# Designing a minibinder against an AIG2-like gamma-glutamylcyclotransferase

The target was a gamma-glutamylcyclotransferase (AIG2-like protein) from Eubacteriales.

Target sequence: MFYKKMKKRTTHLPLLYFAYGSNLHKEQMQIRCPDSVPLCRATVYDYILTFRGNRRGVGVADIIPTNKSQVEGALYRVSLRDLRNLDRYEGYPTLYRRYPIEVETEDGIKEAFVYRMNEEFTFAPPYEKYFHTISEGYDHWGINEEDLLTARQKVTNLILGKKAN

Starting binder sequence: MSKLEDKPATRAEWKAVFKAVDILNSEDDDSEEEKIKKVAAALLEAIKEMLAAGASKKEARRLLDIFIEELDFDPEDLEALEKAIEEN

Every structure and outcome here was a computer prediction, and none was measured in a laboratory.

## The binder's periphery and helix 1

In step 1, the variant with M1Y, E27D and I68K showed improved predicted binding. None of these positions held a lasting contact with the target before or after, and binder V17 lost touch with target L15, so the contacts did not explain the gain. All three changes were carried forward.

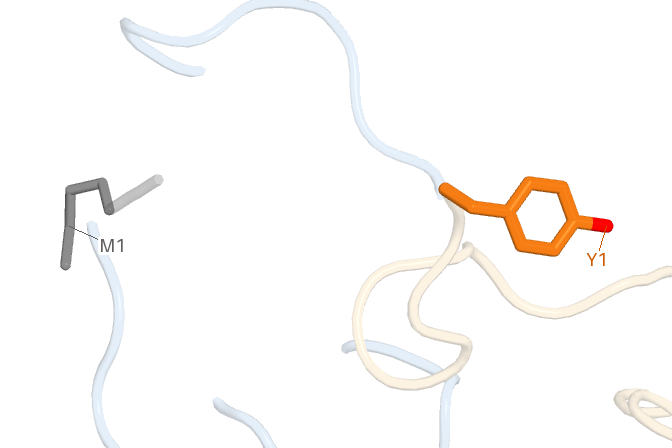
M1Y, with the old binder laid onto the new pose and no target residue near enough to draw; close-ups show old side chains in gray, new ones in orange and target residues in blue. In every panel, a dashed line is a polar contact in that particular model; the text follows the consensus of the predictions, so the two can differ.

Step 2 tried N25Q, which lowered predicted affinity. In helix 1, binder N25 had hydrogen-bonded to target R84, its backbone and R88. Glutamine still lay against R84 but bonded to target D87 instead. Its extra methylene probably carried the amide past the partners that asparagine reached, and the change was dropped.

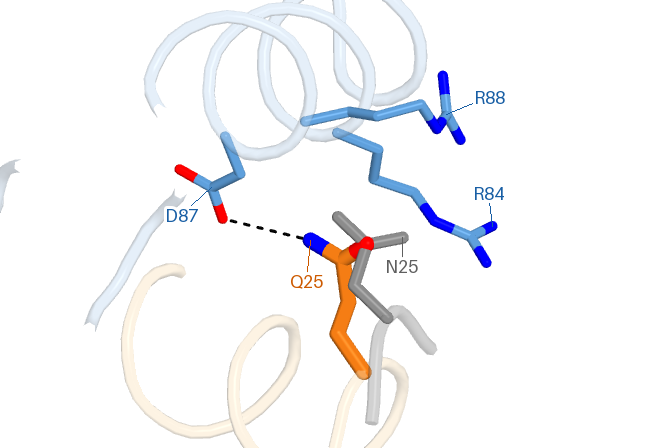
N25Q beside target R84, D87 and R88.

In step 3, predicted binding under M50Q and E59D was improved. These positions, in helices 2 and 3, stayed clear of the target, but the binder settled differently. Its P8 met target L16 and K110 and its R11 met target P100, while its W14 left target P100, E111 and A112. Any benefit was presumably indirect, and both changes joined the best design so far.

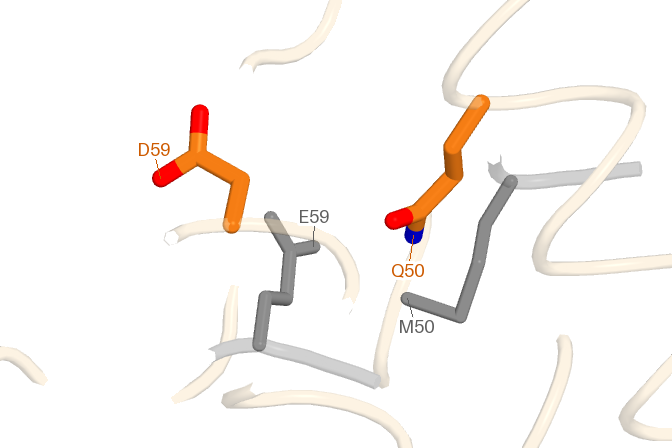
M50Q and E59D, with no target residue near enough to draw.

In step 4, K19A made for a worse binder in the prediction and was discarded. Neither lysine nor alanine at this helix 1 position kept contact with the target, leaving the loss unexplained by the interface.

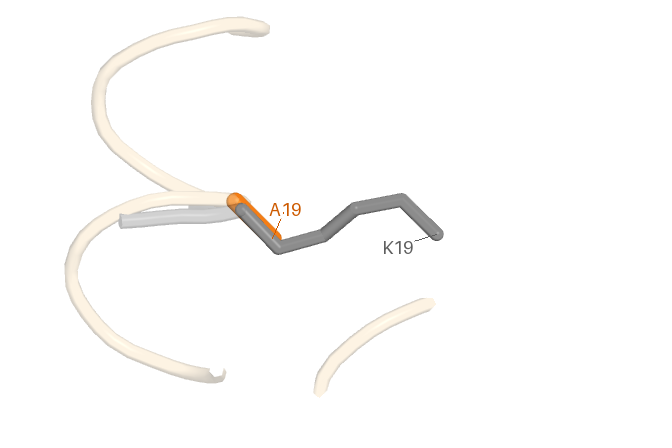
K19A, with no target residue close enough to appear.

With P8G, F18I and D22N engineered in at step 5, the target was predicted to find the binder a far looser partner. Glycine gave up the loop proline's contacts with target L16 and K110. In helix 1, F18 had rested against target R98, Y99 and F113, whereas isoleucine only grazed R98. Binder D22 had formed a salt bridge with R98 and a hydrogen bond with target Y92; asparagine kept neither, and the binder shifted. Losing the aromatic ring or the charge could each have been costly, but their effects were not separated. The set was rejected.

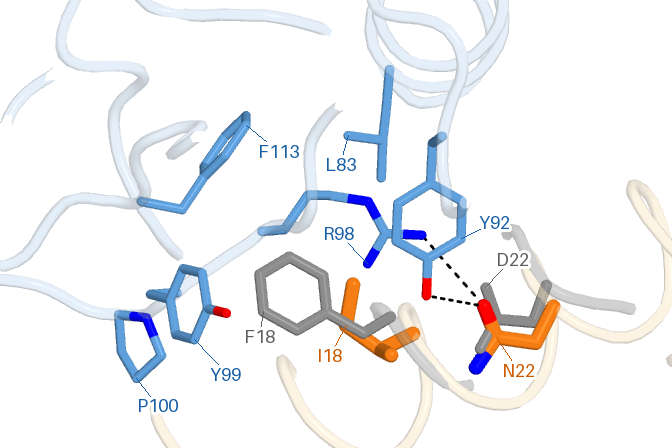
F18I and D22N among target L83, Y92, R98, Y99, P100 and F113.

## The N-terminal loop

Step 6 compared Y1M with the best design so far, and its predicted binding was judged better. Tyrosine had made no lasting contact, and the restored methionine only brushed target D107. Elsewhere, binder A9, W14 and V17 gained contacts with target L15, A112 and L13 respectively, while binder P8 and R11 lost those from step 3. Closer seating on this nonpolar patch may have helped. Methionine was kept, which suggested that tyrosine had not driven the gain in step 1.

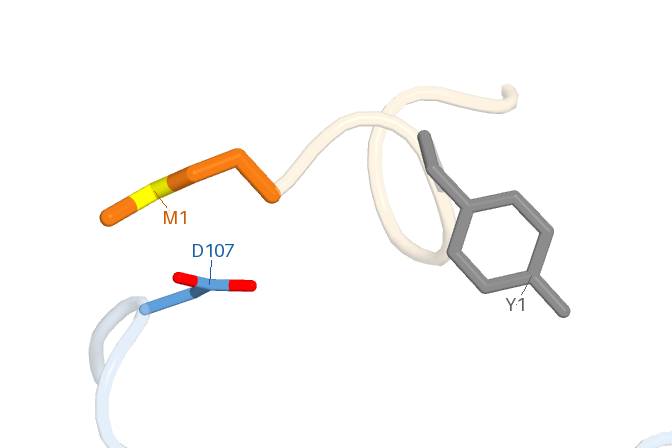
Y1M near target D107, with the old binder laid onto the new pose.

In step 7, the L4S variant showed reduced predicted binding. Binder L4 had nestled against target L39 and K110, which the small, polar serine no longer did. The backbone of binder K3 also lost its hydrogen bond to target R77. Leucine probably helped tether this loop, and it was retained.

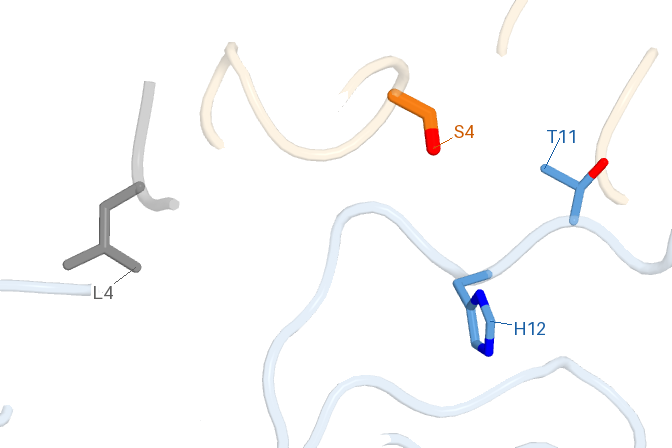
L4S with target T11 and H12, the old binder laid onto the new pose.

## Helices 1 and 3 and their adjoining loops

Step 8 combined I66L and E69R in helix 3, which lowered predicted affinity. Binder I66 had lain along target T11, H12 and L13, whereas leucine touched P14. Binder E69 had only skimmed target T10, and arginine leaned on T11. Binder E70 also lost its hydrogen bond to the backbone of target L80. The helix may have sat less well, though neither change could be blamed alone. Both were dropped.

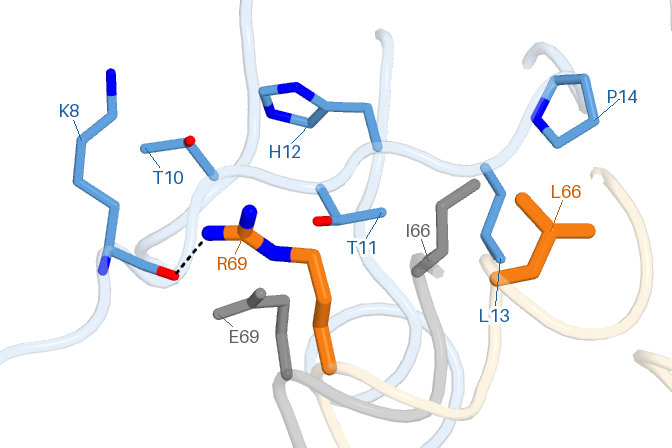
I66L and E69R alongside target K8 and T10 through P14.

In step 9, predicted binding under K7Y, L24P and N25D was severely impaired. Binder position 7 only grazed target P14 with either side chain. Binder L24 had contacted target R84 through both packing and a backbone hydrogen bond; proline, which tends to disrupt helices, met target Y3 instead as the binder moved. Aspartate at 25 traded asparagine's hydrogen bonds for a salt bridge with R84, but brought negative charge near target D87. Distortion and repulsion were both plausible causes, and nothing was carried forward.

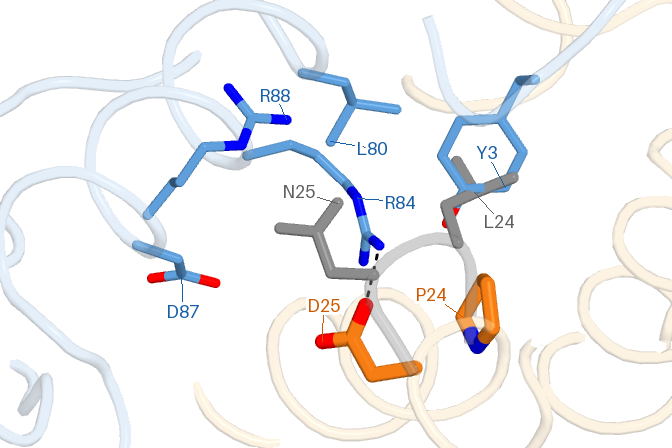
N25D and L24P with target Y3, L80, R84, D87 and R88.

In step 10, D6K, A9I and E70A made for a worse predicted binder and were set aside. Reversing the charge at binder position 6 removed a salt bridge with target R77. Isoleucine at 9 kept contact with target L15 but lost alanine's packing and backbone hydrogen bond with target P14. Alanine at 70 still touched target L80, yet could not replace glutamate's hydrogen bonds to the backbone of L80 and R81. The binder shifted, and any of these losses might have mattered.

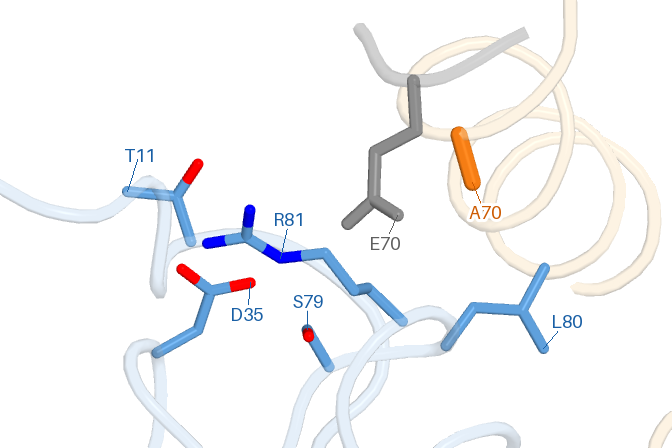
E70A with target T11, D35, S79, L80 and R81.

With E69V introduced at step 11, the target was expected to find the binder an essentially unchanged partner. Valine replaced glutamate's glancing contact with target T10 by packing against target R9 and T11. These added contacts brought no evident benefit, so glutamate stayed.

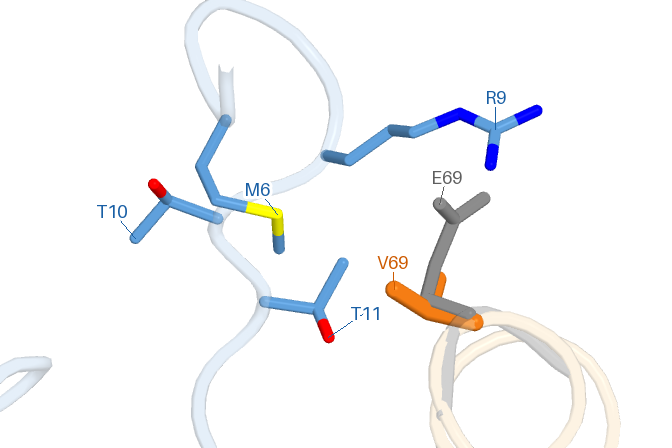
E69V beside target M6, R9, T10 and T11.

Step 12 compared A9L, W14R and V17L with the best design so far, and predicted binding was judged about equivalent. Binder W14 had spanned target L15, P100, E111, A112 and F113; arginine kept L15 and formed a salt bridge with E111. Leucine at 9 added target L13 but lost the backbone bond to P14, while leucine at 17 exchanged target L15 for L80. Gains may have offset losses, including binder L4's release from target L39 and K110. The set was not adopted.

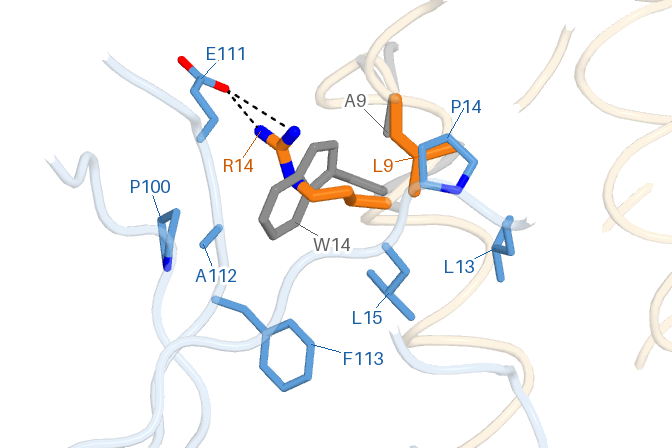
W14R and A9L with target L13, P14, L15, P100, E111, A112 and F113.

In step 13, the variant with L24I, D65Q and L71F showed greatly reduced predicted binding and was rejected. Isoleucine at 24 scarcely reached target R84, and binder N25 lost its packing and hydrogen bonds with that arginine too. Glutamine at 65, previously out of contact, just brushed target T11. At 71, in the loop after helix 3, phenylalanine touched target L80 as leucine had. The weakened hold on R84 was a likely contributor, since beta-branched isoleucine suits helices less well than leucine, but no change was isolated.

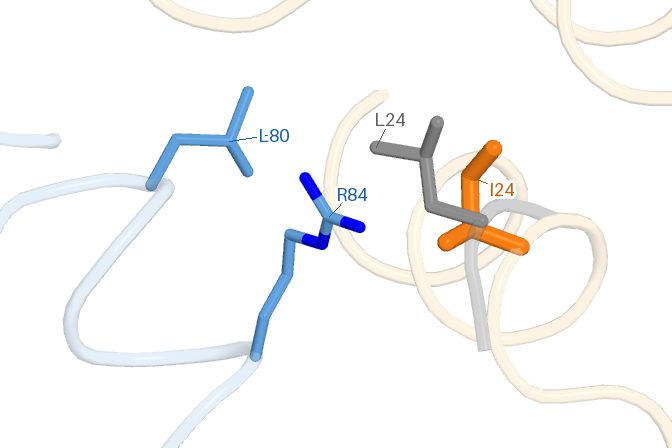
L24I beside target L80 and R84.

Step 14 paired I66L with E70Y, which left predicted affinity about unchanged. The binder repositioned, with leucine at 66 now against target L13, L15 and L80. Tyrosine at 70 gave up glutamate's bonds to the target backbone but hydrogen-bonded to target R84, kept touching L80 and R81, and removed a negative charge near target D35. These trades may have balanced. Neither change was kept, although the result showed that leucine at 66 could be tolerated.

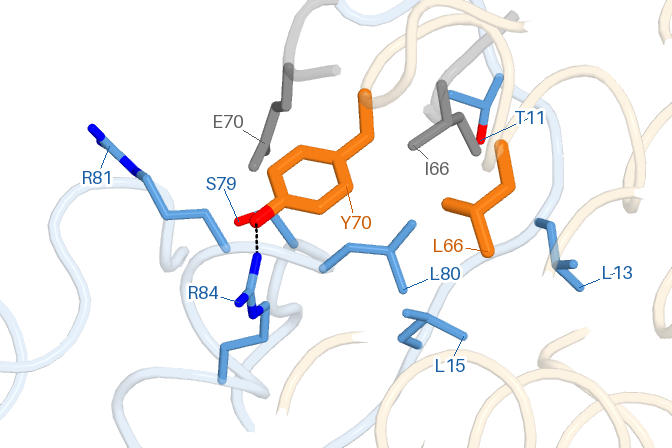
E70Y and I66L with target T11, L13, L15, S79, L80, R81 and R84.

In step 15, predicted binding under D6P and L71F was severely impaired, and both were discarded. Proline at 6 lost the salt bridge to target R77 and only grazed P14. Phenylalanine at 71 again touched target L80, while binder V17 and F18 lost contact with target L13 and L15 respectively. Both designs containing L71F had fared far worse, hinting that the ring was too bulky, but it was never tested alone.

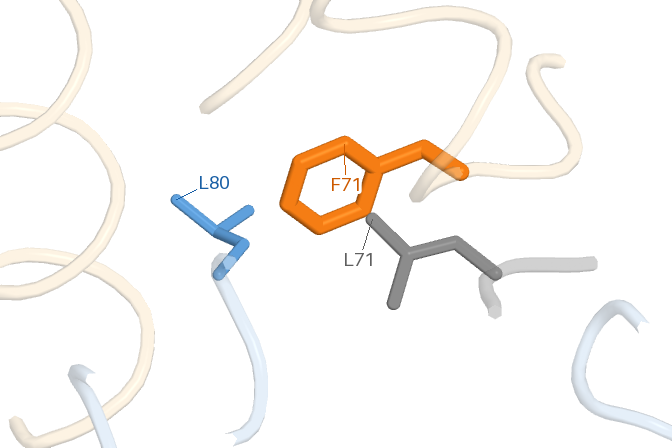
L71F next to target L80.

In step 16, K7D, E13S and L71V made for a roughly unchanged binder in the prediction. Binder K7 and E13 had only skimmed target P14. After a shift in the binder's position, aspartate at 7 met target R9, serine at 13 hydrogen-bonded to target H12, and valine at 71 no longer reached target L80. The leucine's contact therefore seemed dispensable in this setting. The changes were not carried forward.

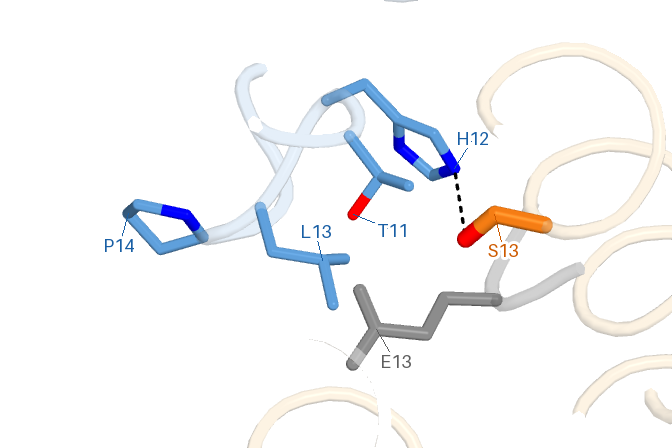
E13S with target T11, H12, L13 and P14.

## The whole interface

The best design overall came from step 6 and carried E27D, M50Q, E59D and I68K. It was predicted to bind far better than the start, with a confidently modelled interface, although none of these four residues held a lasting contact with the target.

Final binder sequence: MSKLEDKPATRAEWKAVFKAVDILNSDDDDSEEEKIKKVAAALLEAIKEQLAAGASKKDARRLLDIFKEELDFDPEDLEALEKAIEEN

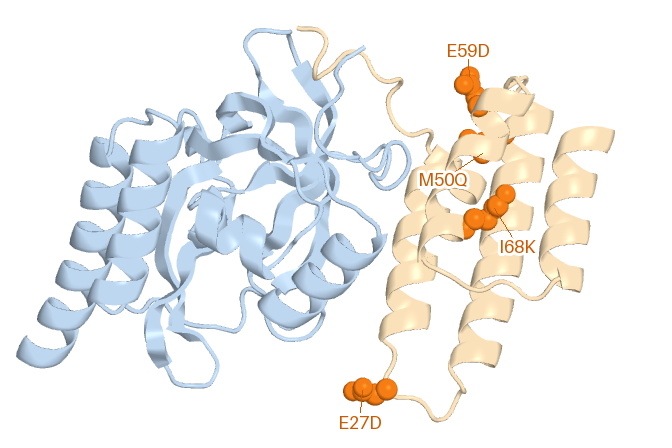
The final complex, with the target in pale blue, the binder in pale orange and side chains that differ from the start as orange spheres.

The predictions favored a nonpolar face on binder helix 1, with W14, V17, F18 and V21 covering target L13, L15, L83 and F113. Beside it, they favored an acidic residue at binder 22 for target R98 and Y92, leucine at 24 against target R84, and asparagine at 25 for R84 and R88. Asparagine had the most direct support, since lengthening it alone reduced predicted binding. Arginine could replace W14 when accompanied by leucines at 9 and 17.

In the binder's N-terminal loop, the predictions favored methionine over tyrosine at 1, leucine over serine at 4 and, less certainly, aspartate at 6 for target R77. In helix 3, they suited an aliphatic residue at 66 near target L13 and a hydrogen-bonding side chain at 70 near target L80 and R81, while 69 tolerated valine.

The changes to avoid on their own evidence were N25Q, L4S and K19A. More tentatively, because they came in combinations, the predictions disfavored removing the ring at binder 18 or the charge at 6 or 22, and placing proline or isoleucine at 24, aspartate at 25 or phenylalanine at 71.